An asparagine, small and polar among aromatic and greasy neighbours, marked this site on a G domain-containing protein from Bacteroidia. The binder set against it was a helical miniprotein of 68 residues. All structures and outcomes described here were predicted by a model, and none came from an experiment.

Target sequence (possibly one domain of the protein): MEQKLLIGVLGNLGAGKTTTWNNFFGRNVHTGKNVRHITIHDQKIPVFLINGAPLERKTNLEYILPDEDPKIVLSSFLYHKDVKQNFEFFIKKGYDLYILWLNPGYSDPDDKFLFYNAGIINYLMSNGATVSVKNGKMMPEFRVNDIKNYLYAWYKTHSNLEYK

Starting binder: SERERERAREKIEELASKALSFIRTNNIPKDEARFLIIDLGDYLFDEFGEPYRDLYDAAVARLLEAIQ

Here is the predicted structure of the unmutated complex.
Amino acid sequence: MEQKLLIGVLGNLGAGKTTTWNNFFGRNVHTGKNVRHITIHDQKIPVFLINGAPLERKTNLEYILPDEDPKIVLSSFLYHKDVKQNFEFFIKKGYDLYILWLNPGYSDPDDKFLFYNAGIINYLMSNGATVSVKNGKMMPEFRVNDIKNYLYAWYKTHSNLEYK
Amino acid sequence: SERERERAREKIEELASKALSFIRTNNIPKDEARFLIIDLGDYLFDEFGEPYRDLYDAAVARLLEAIQ
Repeated sequence: MEQKLLIGVLGNLGAGKTTTWNNFFGRNVHTGKNVRHITIHDQKIPVFLINGAPLERKTNLEYILPDEDPKIVLSSFLYHKDVKQNFEFFIKKGYDLYILWLNPGYSDPDDKFLFYNAGIINYLMSNGATVSVKNGKMMPEFRVNDIKNYLYAWYKTHSNLEYK
Repeated sequence: SERERERAREKIEELASKALSFIRTNNIPKDEARFLIIDLGDYLFDEFGEPYRDLYDAAVARLLEAIQ
């Protein structure tokens, strides 16, 4: 079975989602129609970017993603009760979920983690997602390095399954 | 059925274990962790309903004790 990965950055408006992906690529990036590549160490890794959370864009994921499911999707997600539908889309397609929750978000008034109810984190955990809390007020390079390390390790483990 | 109830128990304990691991791994402060645990209880009520209330109420109580 071919494994697929979703790396998501989850947070409120202004939490640092766009900043994370721009830093990850080293330039301003937008959602496109095509797979991009990111070079990490010795690997040129194909990724599909959704920069701009689907709920913020008011766009159905079916219109954003290409016909053939990308092996690796990098996406922003708005911390909102309706985001469960976005995650369900990827879960039904068999994606492994690695989610960074920006809390506090960059624009949040408090500089400490604050839990707020929406059932999102419990939904993610019940569906097998890995959720990590990151401080959105910190420099994006810290969380970007974590994303790159996770992606590299995942890709190295799963890239050779295509030859089975 | 008894098998259905045992599967529910296993799932509830699995989610409780994941919640505790999340709290500890991410160093969630006690006051905020309490809200997350209460939110888990609400999630479990929505998923399992009244027939399993004794199971997830007990799991929530143990979690609240564990983070003190």

That asparagine, the target's N122, lay in a helix with I121, Y123, M125 and S126. The site also included a loop bearing F113 and F115, and strands bearing W101 and V131 to V133. The binder's first helix faced mainly M125 and the strands, while its second faced the loop and N122. Each mutant was compared with the parent sequence, meaning the best design up to that point.

## Mutant 1: position 28

The mutant with I to L at position 28 was dropped, as it was predicted to bind worse. The binder's I28, in the loop between its helices, had packed against the target's F113. With leucine, the model could not place the binder reliably. The two side chains differ only in branching, so shape may have mattered in this setting.

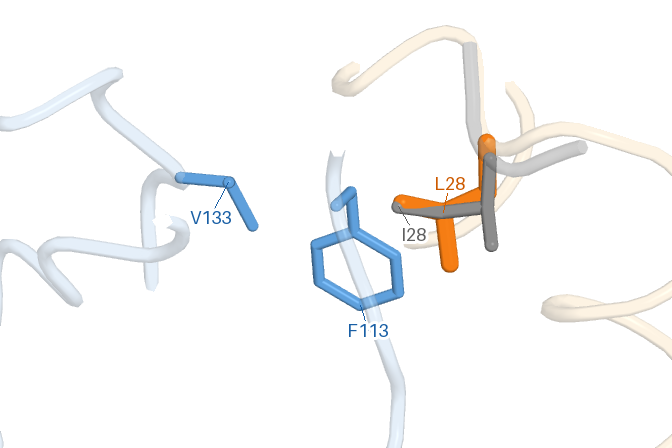
I to L at position 28 near target F113 and V133, with the old side chain gray, the new one orange and target residues blue, as in all close-ups. Throughout, dashed lines are the polar contacts of just the one model drawn; the discussion ignores those that don't recur across predictions.

## Mutant 2: positions 35, 39 and 43

Combining F to L at position 35, D to N at position 39 and Y to T at position 43 gave a compromised binder in the prediction. Along the binder's second helix, F35 and D39 had rested on target F115, D39 had hydrogen-bonded to N122, and Y43 had covered N122, Y123 and S126. No dependable pose emerged. Two rings and a charge went together, so no single loss could be blamed.

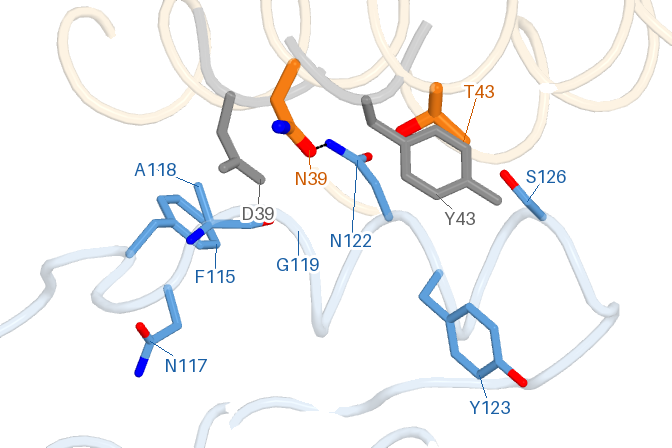
D to N at position 39 and Y to T at position 43, with target F115, N122, Y123 and S126.

## Mutant 3: position 26

With N to Q at position 26, the binder plausibly bound better, according to the model. At the end of the first helix, N26 had touched target V133 and hydrogen-bonded to its backbone. Glutamine kept both interactions and reached S132, while the binder's P29 settled against target F113. The extra methylene probably let the amide meet the strand more comfortably. Q26 entered the parent sequence.

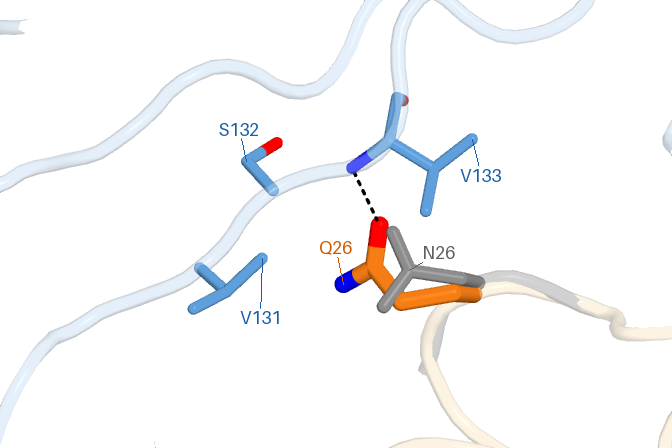
N to Q at position 26, with target V131, S132 and V133.

## Mutant 4: positions 32, 35 and 39

The mutant with E to W at position 32, F to Y at position 35 and D to S at position 39 was discarded, its predicted binding far worse. All three binder residues had contacted target F115. E32 had also bonded to that residue's backbone, and D39 to N122 and the G119 backbone. The binder's position became uncertain. Tryptophan may have crowded the loop, or serine fallen short of its partners, but the effects were inseparable.

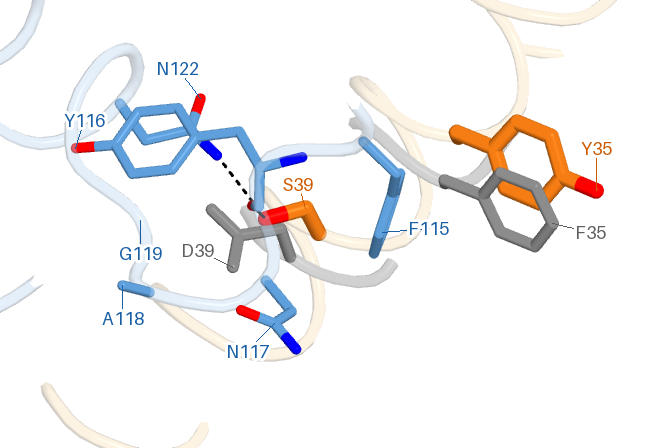
D to S at position 39 and F to Y at position 35, with target F115, N117, G119 and N122.

## Mutant 5: position 22

Changing F to M at position 22 produced a severely compromised binder in the model. From the first helix, F22 had filled a hydrophobic patch formed by target W101, I121, M125, V131 and V133. The mutant had no trustworthy pose. In this parent sequence, a slim, flexible chain apparently could not replace the broad ring.

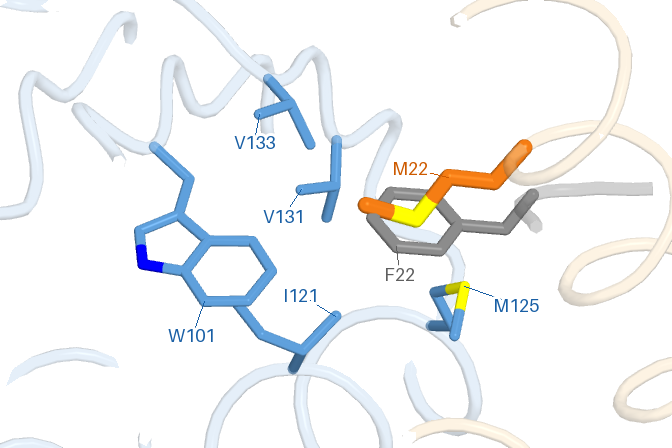
F to M at position 22, with target W101, I121, M125, V131 and V133.

## Mutant 6: positions 11, 22 and 40

With K to D at position 11, F to L at position 22 and L to F at position 40, the binder was expected to bind far worse. Its K11 had only grazed target S126, F22 had occupied the hydrophobic patch, and L40 had leaned on N122. The model settled on no clear arrangement. Losing the ring echoed mutant 5, though the charge reversal or the added bulk could also have contributed.

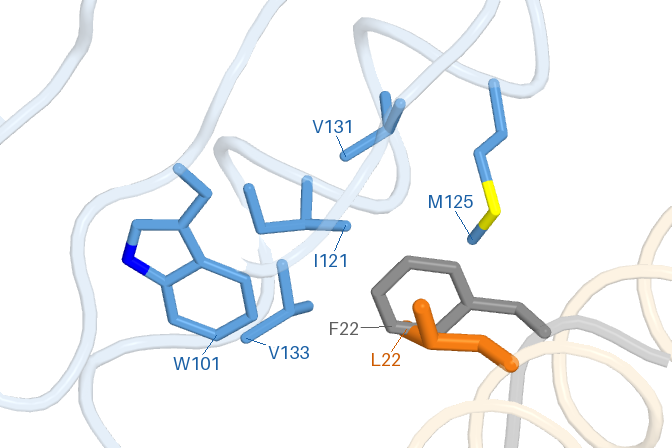
F to L at position 22, with target W101, I121, M125, V131 and V133.

## Mutant 7: positions 11, 29 and 36

The mutant with K to R at position 11, P to H at position 29 and L to M at position 36 was set aside for weaker predicted binding. Binder K11 had been peripheral, P29 had touched target F113, and L36 had packed on F115. Docking was again unreliable. Removing proline may have loosened the binder's loop, although no substitution was tested alone.

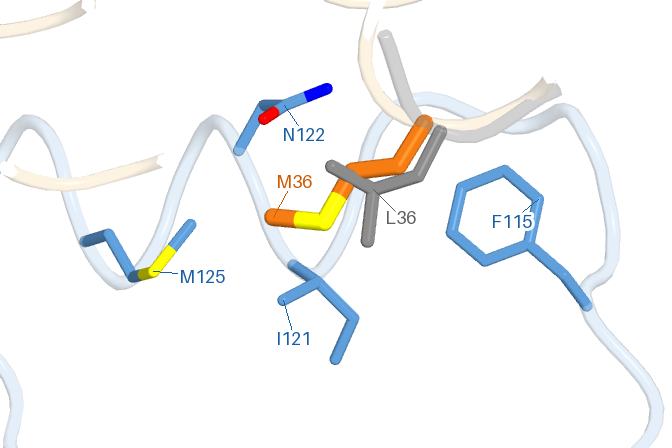
L to M at position 36, with target F115, I121, N122 and M125.

## Mutant 8: position 40

Substituting L to M at position 40 yielded a greatly improved binder in the prediction. Both side chains packed from the second helix onto target N122. Elsewhere, binder L15 gained contact with M125, and E32 stopped packing on F115. These small shifts did not explain so large a gain, though an unbranched chain may have fitted more easily against the target helix. M40 was carried forward.

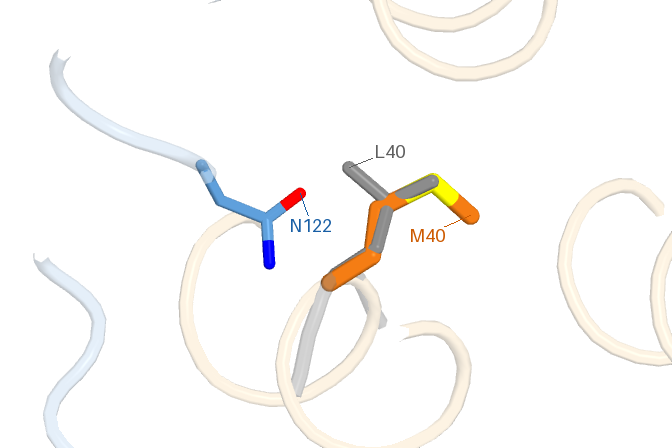
L to M at position 40, with target N122.

## Mutant 9: positions 19, 32 and 35

With A to L at position 19, E to M at position 32 and F to E at position 35, the binder was predicted to bind better. Position 19, in the first helix, remained marginal to the interface. M32 kept target F113 but gave up L114 and the bond to the F115 backbone, while E35 still lay against F115. Binder L36 gained I121, and I28 left F113. Hydrophobic repacking may have helped, but the credit belonged to the set, and all three were retained.

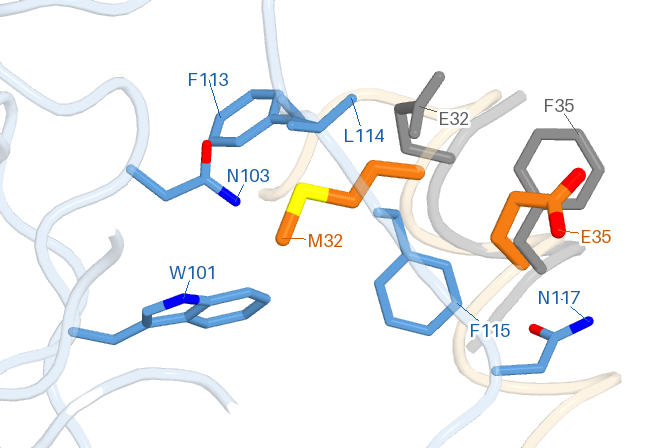
E to M at position 32 and F to E at position 35, with target F113, L114 and F115.

## Mutant 10: positions 26, 32 and 40

The mutant with Q to N at position 26, M to E at position 32 and M to L at position 40 was rejected, with much poorer computed binding. These substitutions restored starting residues opposite the target's strand, F113 and N122 respectively, and no convincing pose remained. The result agreed with mutants 3 and 8 without establishing what M32 contributed.

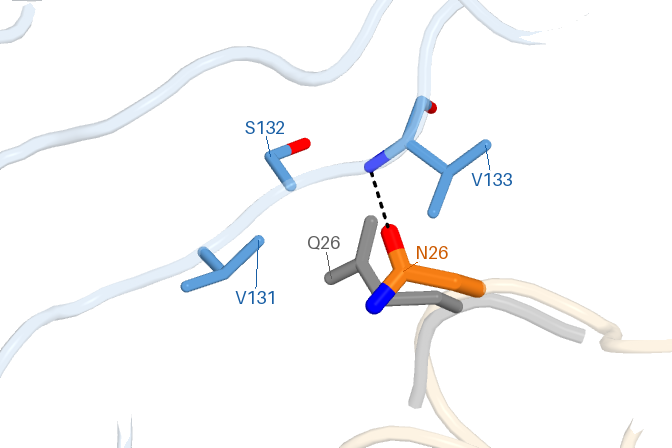
Q to N at position 26, with target V131, S132 and V133.

## Mutant 11: position 40

Exchanging M to I at position 40 made a badly compromised binder in the model. M40 had packed on target N122, whereas the isoleucine mutant could not be docked with confidence. Methionine had now outperformed both leucine and isoleucine, which suggested that the space suited a flexible chain without branches.

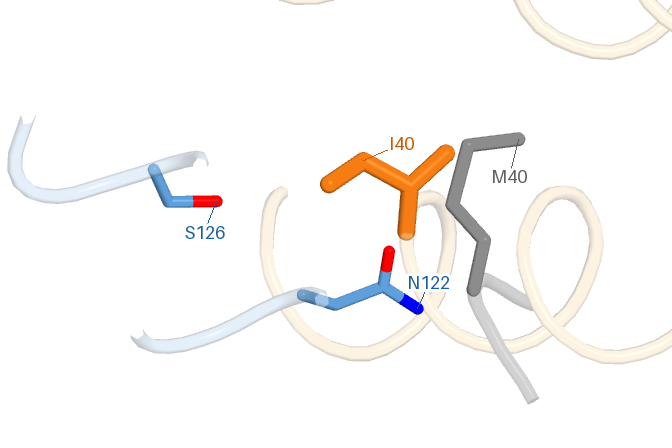
M to I at position 40, with target N122 and S126.

## Mutant 12: position 36

With L to S at position 36, predicted binding fell sharply. In the middle of the second helix, L36 had packed on target F115 and I121, and its backbone had hydrogen-bonded to N122. Serine touched Y116 instead. Binder L19 and I28 picked up M125 and F113, but this evidently did not compensate. A small polar group probably left a hydrophobic gap unfilled.

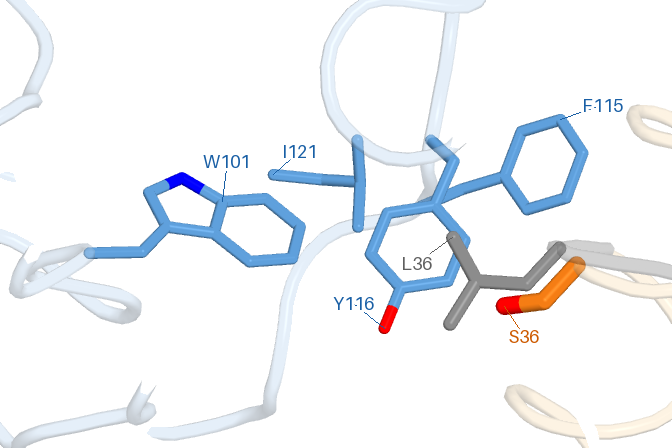
L to S at position 36, with target W101, F115, Y116 and I121.

## Mutant 13: positions 22 and 28

The mutant with F to M at position 22 and I to L at position 28 was kept as the new parent sequence, since it was predicted to bind better. M22 covered only target M125 and V131, less than the ring had. However, L28 now packed on V133, which I28 had only brushed. Binder M32 also reached V133, L36 reached W101, and Q26 traded its packing on V133 for a bond to the V131 backbone.

Each substitution had fared worse alone, in earlier parent sequences. Here, neighbours seemed to share out the surface that the ring vacated. Whether this depended on the pairing or on the intervening substitutions was unresolved.

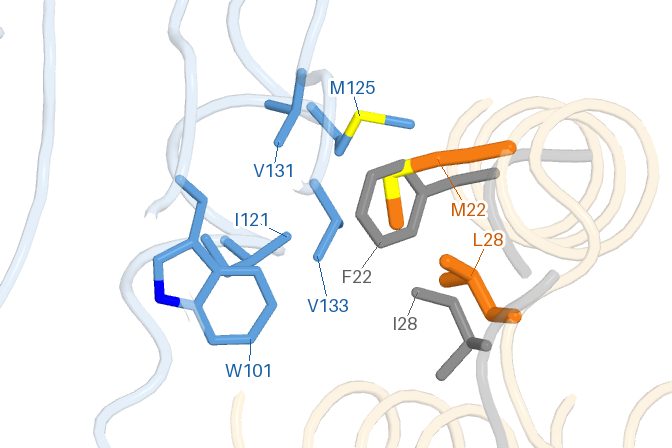
F to M at position 22 and I to L at position 28, with target W101, I121, M125, V131 and V133.

## Mutant 14: positions 19, 35 and 39

Combining L to F at position 19, E to F at position 35 and D to N at position 39 gave a much weaker binder in the prediction. The new rings added packing, F19 on target N122 and M125, and F35 on A118. N39, however, touched only A118, losing aspartate's hydrogen bonds to N122 and the A118 and G119 backbone. Binder L15, K18 and L36 also lost interactions. The missing carboxylate was a likely cause, though crowding by the rings remained possible.

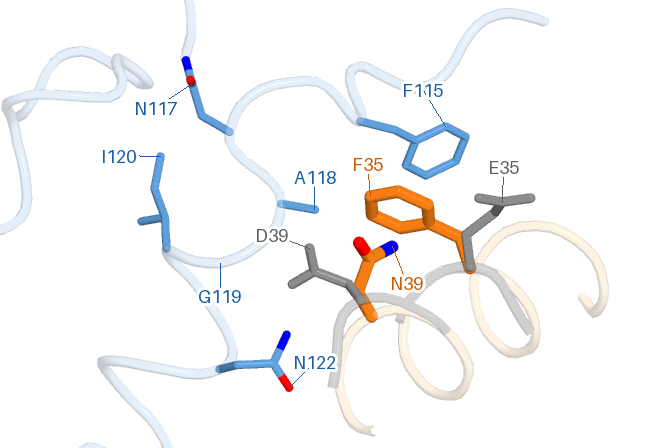
D to N at position 39 and E to F at position 35, with target F115, A118, G119 and N122.

## Mutant 15: position 43

With Y to G at position 43, the binder was modelled as binding far worse. Y43 had spanned target N122, Y123 and S126, while glycine scarcely reached N122. Binder L15, L36 and D39 lost interactions with N122 too, despite new contacts elsewhere. The ring probably steadied this end of the interface, and glycine may also have weakened the binder's helix.

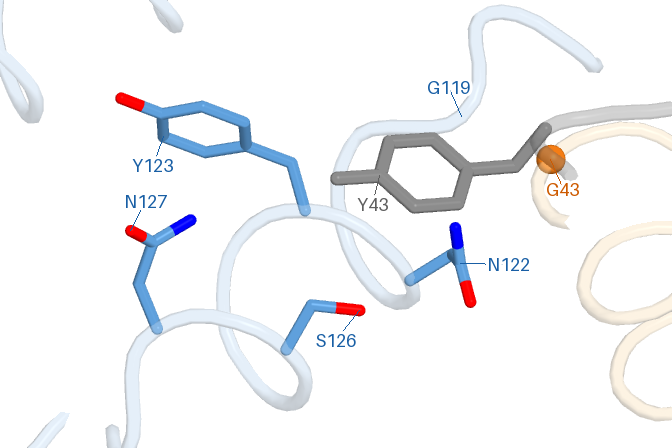
Y to G at position 43, with target N122, Y123 and S126.

## Mutant 16: positions 32 and 39

The mutant with M to L at position 32 and D to E at position 39 showed no real gain or loss in predicted binding, so the parent sequence stood. L32 held target W101 and F113 but lost N103 and V133. E39 still bonded to N122 and reached the backbone of G119, I120 and N122, while binder K18 let go of M125. Gains and losses may have cancelled, and a longer acid seemed tolerable.

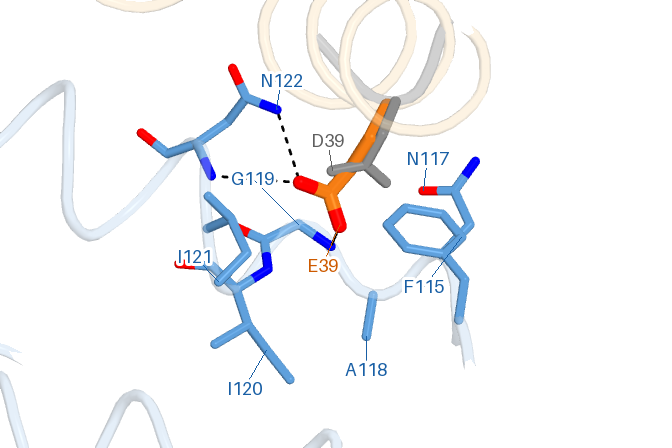
D to E at position 39, with target F115, N117, G119, I120 and N122.

## What the target wanted

The best design was mutant 13, with a confidently modelled interface and far better predicted binding than the start.

Final binder: SERERERAREKIEELASKLLSMIRTQNLPKDMARELIIDMGDYLFDEFGEPYRDLYDAAVARLLEAIQ

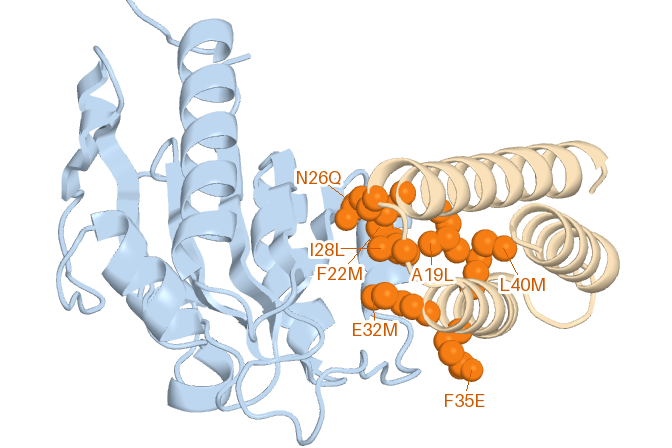
The final complex, with the target pale blue, the binder pale orange and side chains that differ from the start as orange spheres.

Around target N122, the predictions favored methionine at binder position 40, a large ring such as tyrosine at 43, and leucine at 36, which also met W101, F115 and I121. An acid at 39 appeared to suit the loop backbone and N122, although that position was never changed alone.

Along the target's strand, they favored glutamine at binder position 26 for backbone hydrogen bonds. The nearby hydrophobic patch needed covering, either by F22 or, in the later setting, by M22 with L28 and M32. Binder L15 and K18 held the M125 side but went untested, and position 35 did not require a ring.

The predictions disfavored branched side chains at 40, small residues at 36 or 43, and probably a neutral residue at 39. They also argued against removing the ring at 22 unless neighbouring side chains could take over its surface.